Q: What are the two sequences?

A: The target is a fungal (Fungi incertae sedis) ATP synthase alpha subunit C-terminal domain-containing protein: MPPLNSSQVPIIFAGVNGYLDKIPVNKVVDWEKDFISHVATQHSDILEEIRAKGVLSKELETKLRDVCDNHAKGFY

The starting design is a 93-residue minibinder: MKELAQEFIGFVEKELKPVIGKKTYALMLRILYWLRDTDDPQQINILLKLLKLQVKYLAKSARKRMKKRGYSDEEINKVIDEMKGFYKKLKNA

In silico complex, binder last:
Amino acid sequence: MPPLNSSQVPIIFAGVNGYLDKIPVNKVVDWEKDFISHVATQHSDILEEIRAKGVLSKELETKLRDVCDNHAKGFY
Amino acid sequence: MKELAQEFIGFVEKELKPVIGKKTYALMLRILYWLRDTDDPQQINILLKLLKLQVKYLAKSARKRMKKRGYSDEEINKVIDEMKGFYKKLKNA
């Protein structure tokens, strides 16, 4: 298994919180690509914090939830 | 950690697979495979938090799904409690 990198954490977070539930299976890969790009370009501070702290704090969880909410609106 | 993760994988494959969605099943196995394979304490910490969130989500969604299929409260509680028990073993390892 390749090691978990910080860019995968937001994708897994979205999945475990049900944001992917309504995404058609054939569109999940496209959704993930768009989401990775969005987080890396608009929310790089989240990725840096995950890497530096090695935890998913409540504050970071709240930020990720907001990011997921806004991104999901564009994809439903 | 590795042995406990492998036991949890067995539970997921045998007991959770029939009562959860395909995407949720795949995702849970993905997290558990990472926990099984990594020795990095920071990765373990993040993965356990993600698994905690998934267990909380599944305790609600699997209960609803099993109720609609006619499972008794006793059957539902057994599956959910066993899932939570595996998570607690991993967290405390």
């Amino acid at each position: 298994m390749p090691p978990l990198n910080s860019s995968q954490v937001p994708i897994i977070f979205a999945g475990v919180n049900g944001y992917l539930d309504k995404i058609p299976v054939n569109k999940v890969v496209d959704w993930e690509k768009d989401f990775i790009s969005h987080v890396a370009t608009q929310h790089s501070d989240i990725l840096e914090e995950i890497r530096a702290k090695g935890v998913l704090s409540k504050e970071l969880e709240t930020k990720l939830r907001d990011v997921c909410d806004n991104h999901a609106k564009g994809f439903y | 950690m590795k042995e406990l993760a492998q036991e949890f994988i067995g539970f997921v494959e045998k007991e959770l697979k029939p009562v959860i969605g395909k995407k949720t099943y795949a995702l849970m196995l993905r997290i558990l495979y990472w926990l099984r394979d990594t020795d990095d304490p920071q990765q373990i910490n993040i993965l356990l938090k993600l698994l905690k969130l998934q267990v909380k989500y599944l305790a609600k969604s699997a209960r609803k799904r099993m109720k609609k299929r006619g499972y008794s409260d006793e059957e539902i509680n057994k599956v959910i409690d066993e899932m939570k028990g595996f998570y607690k073993k991993l967290k405390n390892a």

Q: Where does it sit?

A: The binder's second and third helices cover a largely nonpolar target patch around L4, V9, I12, F13 and V16, bordered by the N-terminus and by loops carrying D21 and G54 to L56. All structures and binding effects here are computed, not measured.

Q: Binder I31, in helix 2, touches target I12. In helix 3, Q43 packs against target L4 and hydrogen-bonds to its backbone, and L53 meets target F13, V16 and E61. How does I31L+Q43W+L53K change affinity?

A: Predicted affinity rises, making this the baseline. L31 keeps I12, K53 forms a salt bridge with target E61, and W43 spreads over target L4, N5, S6 and V9. The broad ring plausibly buries more surface, though this step cannot apportion credit.

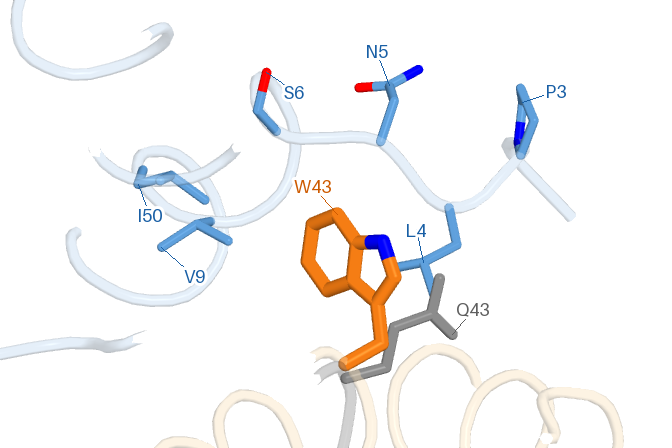
Q43W near target L4, N5, S6 and V9, with the old side chain gray, the new one orange and target residues blue. Dashes in these pictures mark polar contacts in a single prediction; the description keeps to bonds found in a majority of the models.

Q: In helix 2, R30 engages target P2, Q8 and E32, Y33 touches M1, and W34 covers M1 to L4, Q8 and I12. Does R30N+Y33V+W34V compromise binding?

A: Yes, predicted binding is badly compromised. N30 loses the salt bridge to E32, V33 has no steady partner, and V34 keeps only Q8 and I12. Shorter side chains apparently cannot hold the target's N-terminus.

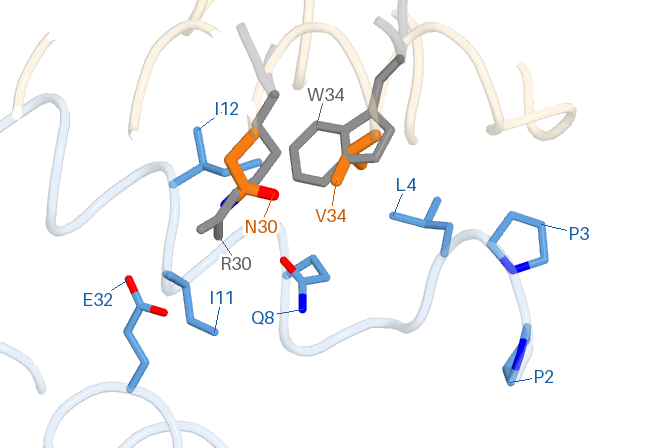
W34V and R30N near target P2, L4, Q8 and E32.

Q: Binder L27 touches target G15, I46 meets G54 and V55, and L50 meets V9, I12 and L56. Does L27Q+I46V+L50I help or hurt?

A: It hurts greatly in the prediction. No reliable bound arrangement emerges, so new contacts cannot be read. Reshaping central nonpolar residues may spoil the fit.

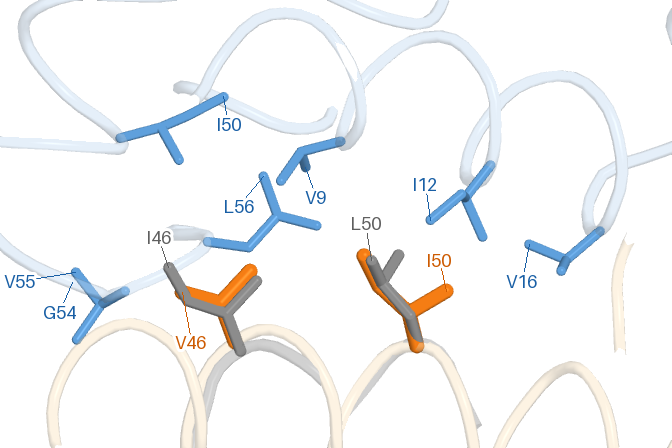
L50I and I46V near target V9, I12, V55 and L56.

Q: Binder Q42 lies against target G54, while I46 and L50 have those same partners. Does Q42N+I46T+L50V improve affinity?

A: No, predicted affinity drops sharply, and the binder's placement is again uncertain. Each replacement is smaller, perhaps leaving the nonpolar patch underfilled.

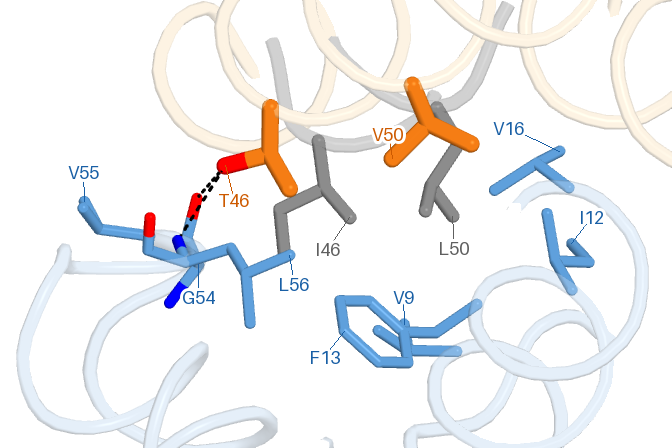
I46T and L50V near target V9, I12, V55 and L56.

Q: Binder W34 covers the target's N-terminus, W43 spans L4 to V9, and Y57 touches V16 and hydrogen-bonds to D21. What follows from W34Y+W43Q+Y57K?

A: Predicted affinity falls. K57 pairs with target D21, but Y34 loses P2 and Q8, and Q43 retreats to L4. The new salt bridge seemingly cannot offset the lost packing.

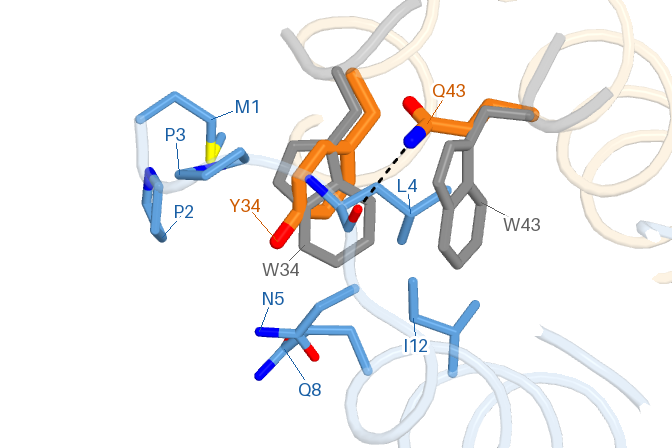
W34Y and W43Q near target P2, L4, N5 and Q8.

Q: Binder L27 touches target G15, R30 engages P2, Q8 and E32, and Q54 rests on V16. Does L27Q+R30I+Q54L weaken binding?

A: Yes, the modelled loss is large. Q27 and L54 keep their partners, but I30 retains only P2. Losing arginine's hydrogen bond and salt bridge is a likely contributor.

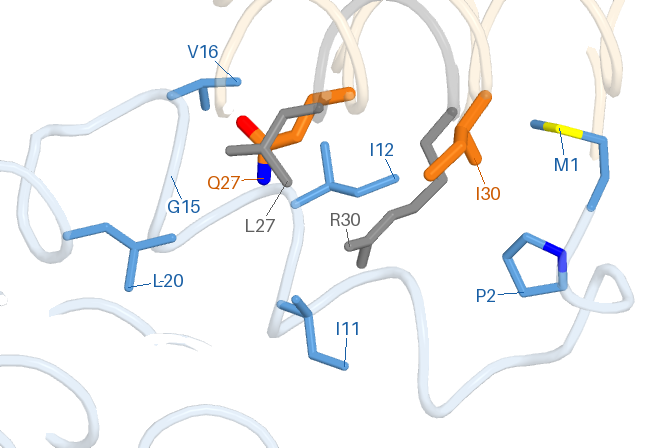
R30I and L27Q near target P2, I12 and G15.

Q: Binder W34 covers the target's N-terminus, Q42 touches G54, and K53 meets V16 and pairs with E61. Does W34Y+Q42K+K53M help or hurt?

A: It helps predicted binding and becomes the baseline. Y34 keeps tryptophan's contacts, including a hydrogen bond to the target P2 backbone, and adds one to Q8. K42 stays on G54, while M53 packs against target F13, V16 and E61, suggesting that nonpolar packing can replace the salt bridge. Tyrosine also featured in a losing combination, so its own contribution is uncertain.

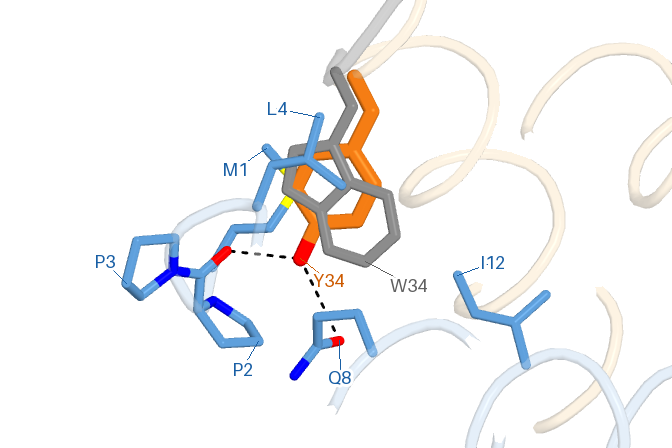
W34Y near target P2, L4, Q8 and I12.

Q: Binder W43 spans target L4 to V9, N45 has no steady partner, and M53 meets F13, V16 and E61. Is affinity better with W43Q+N45V+M53K?

A: No, computed affinity drops steeply. Q43 reaches only L4, and V45 finds no partner. K53 regains the salt bridge but loses F13 and sits near the target's like-charged R65. Since lysine here accompanied an earlier gain, removing tryptophan may matter more.

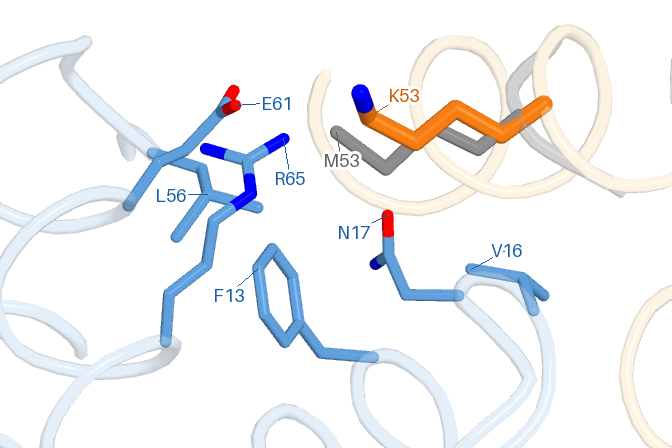
M53K near target F13, V16, E61 and R65.

Q: Binder R30 reaches target M1, P2, Q8, I12 and E32, K42 touches G54, and L50 lies among V9, I12, F13 and L56. What does R30A+K42I+L50D do?

A: Predicted affinity falls drastically, with no dependable placement. Burying aspartate among nonpolar residues is probably costly, and alanine cannot replace arginine's polar bonds.

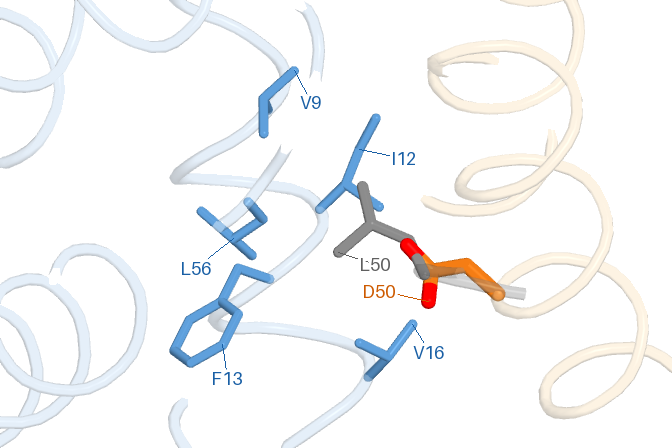
L50D near target V9, I12, F13 and L56.

Q: Binder L27 meets target I12, G15 and V16, L31 touches I12, and Y33 touches M1. Does L27F+L31I+Y33H compromise binding?

A: No, predicted binding is about the same, and the baseline stays. F27 trades target V16 for I11 and L20, while I31 and H33 keep their partners. Target G15 has no side chain, which may leave room for the ring.

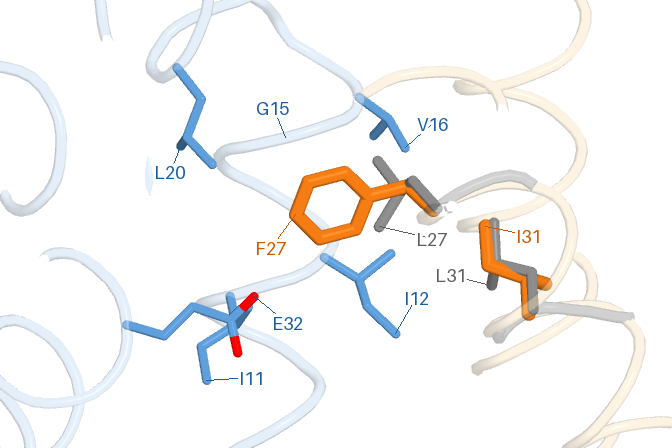
L27F and L31I near target I11, I12, G15 and L20.

Q: Binder L27 has those same partners, N45 has none, and L47 touches target L4. Does L27M+N45R+L47N help or hurt?

A: It hurts predicted binding severely. R45 hydrogen-bonds to the target G54 backbone, but M27 loses V16, N47 only grazes L4, and binder Y34 loses Q8. Polar asparagine probably suits L4 poorly.

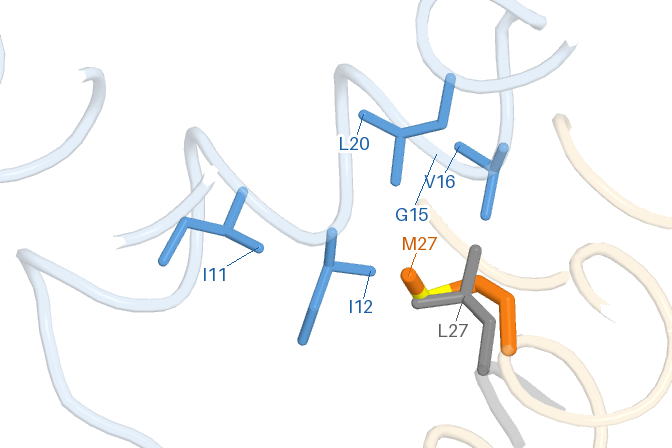
L27M near target I12, G15 and V16.

Q: Binder L27 meets target I12, G15 and V16, I46 meets V9, G54 and V55, and Q54 rests on V16. Does L27I+I46F+Q54R improve affinity?

A: No, predicted affinity drops heavily. F46 additionally reaches target I50, K53 and L56, and R54 bonds to the G15 and V16 backbone. However, I27 keeps only G15, and binder K49 loses its bonds to target L56 and E61. The added bulk may displace neighbors.

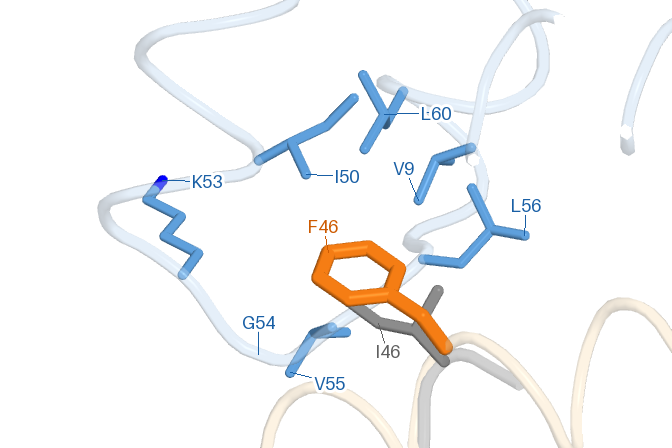
I46F near target V9, I50, V55 and L56.

Q: Binder K23 hydrogen-bonds to the backbone of target L20, D21 and I23 and touches V25 and V28. T38, in a loop, meets target L4, and Q54 meets V16. What is the effect of K23R+T38S+Q54L?

A: Predicted affinity falls a long way. R23 loses D21, V25 and V28, S38 leaves L4, and L54 stays on V16. Lysine's compact tip may fit this target loop better than arginine's flat one.

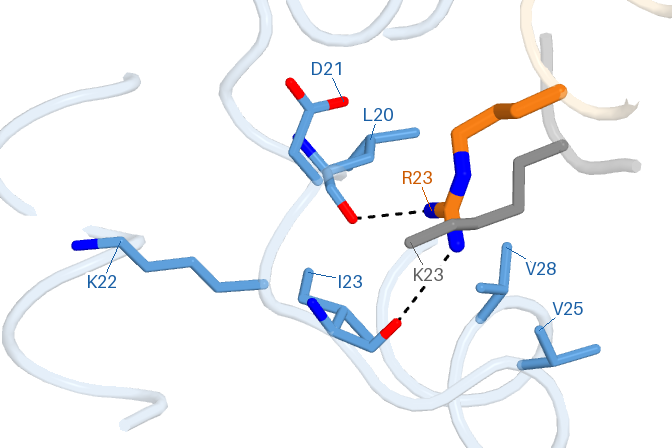
K23R near target L20, D21, I23, V25 and V28.

Q: Binder W43 spans target L4 to V9, L47 touches L4, and M53 meets F13, V16 and E61. Does W43K+L47E+M53V impair binding?

A: Yes, modelled binding suffers greatly. K43 keeps only a hydrogen bond to the L4 backbone, E47 scarcely reaches L4, and V53 retains only V16. Charged or short side chains probably cover these surfaces poorly.

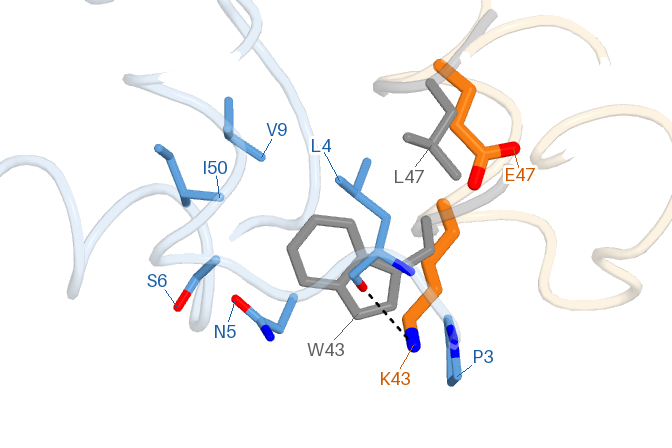
W43K and L47E near target L4, N5, S6 and V9.

Q: Binder L27 meets target I12, G15 and V16, R30 bonds with Q8 and E32, and I46 meets V9, G54 and V55. Does L27R+R30L+I46M help or hurt?

A: It hurts the predicted affinity. R27 adds a hydrogen bond to the G15 backbone and M46 reaches target I50 and L56, but L30 only packs. Arginine's polar bonds at position 30 again look valuable.

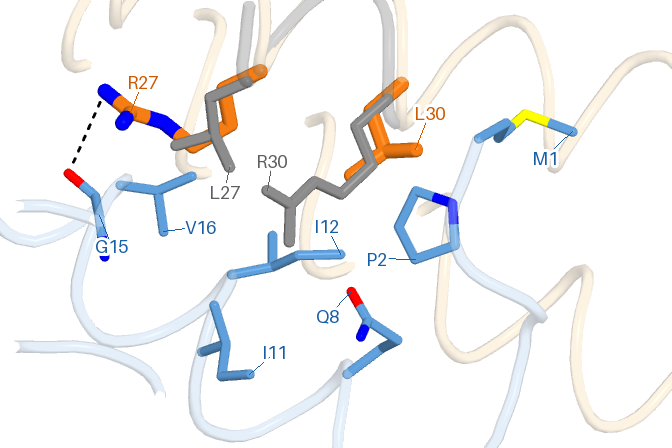
R30L and L27R near target P2, Q8, I12 and G15.

Q: Binder K23 grips the target loop around D21, Y34 covers the N-terminus, and I46 meets V9, G54 and V55. Does K23V+Y34V+I46V raise affinity?

A: No, predicted affinity drops markedly. V46 keeps its partners, but V23 merely touches target L20, and V34 just brushes N5 and Q8. Both edges of the interface appear to lose their anchors.

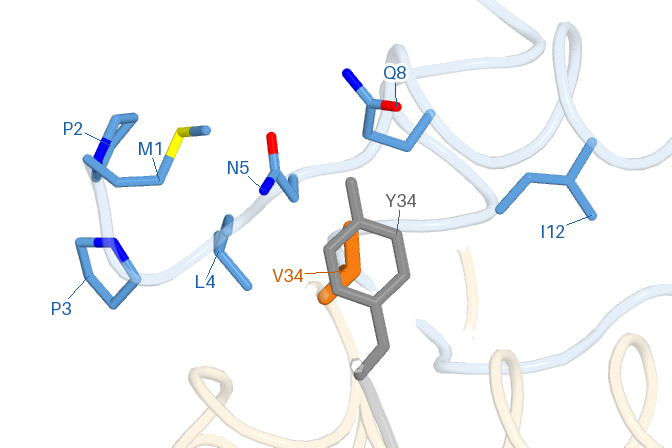
Y34V near target P2, L4, N5 and Q8.

Q: Binder K42 touches target G54, I46 meets V9, G54 and V55, and Q54 rests on V16. How does K42L+I46V+Q54L change affinity?

A: Predicted affinity falls. L42 only skims target K53 and G54, while V46 and L54 keep their partners. Helix 2 loses some packing on target I12 and V16, but the contacts offer no clear cause.

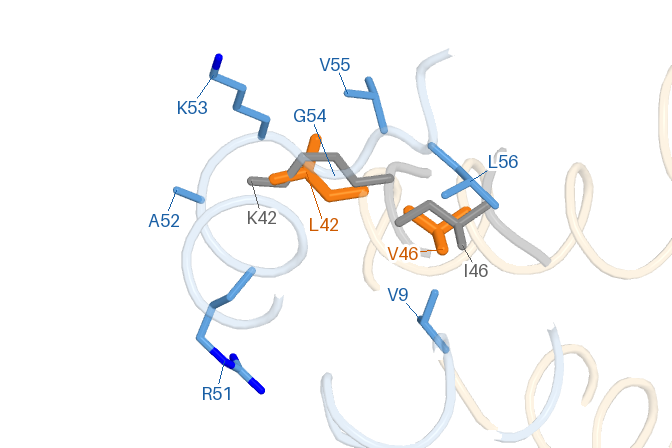
I46V and K42L near target V9, K53, G54 and V55.

Q: Which design is best overall?

A: The one carrying I31L+W34Y+Q42K+Q43W+L53M relative to the start. It has a confidently modelled interface and far better predicted binding: MKELAQEFIGFVEKELKPVIGKKTYALMLRLLYYLRDTDDPKWINILLKLLKMQVKYLAKSARKRMKKRGYSDEEINKVIDEMKGFYKKLKNA

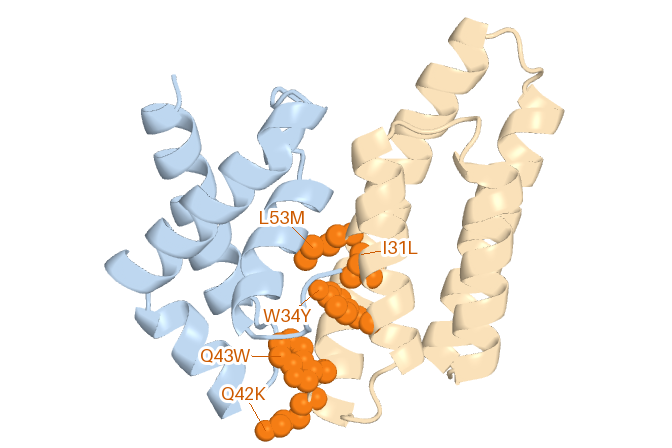
The whole final complex, target pale blue and binder pale orange, with side chains that differ from the start as orange spheres.

Q: What does this target want from a binder?

A: Although no mutation is tested alone, the predictions favor a well-fitted nonpolar center: binder L50 against target V9, I12, F13 and L56, supported by I46, L47 and M53, with leucine or perhaps phenylalanine at 27. They favor aromatic rings along the target's N-terminal stretch, with W43 and tyrosine or tryptophan at 34. At the edges, they favor binder K23 bonding to the backbone of the D21 loop and R30 reaching target Q8 and E32.

They disfavor shortening those anchors, putting polar residues at 47 or 50, and replacing binder I46 or Q54. Every variant at 50, even isoleucine, comes with an unreliable placement, and extra contacts from a bulkier residue do not guarantee better predicted binding.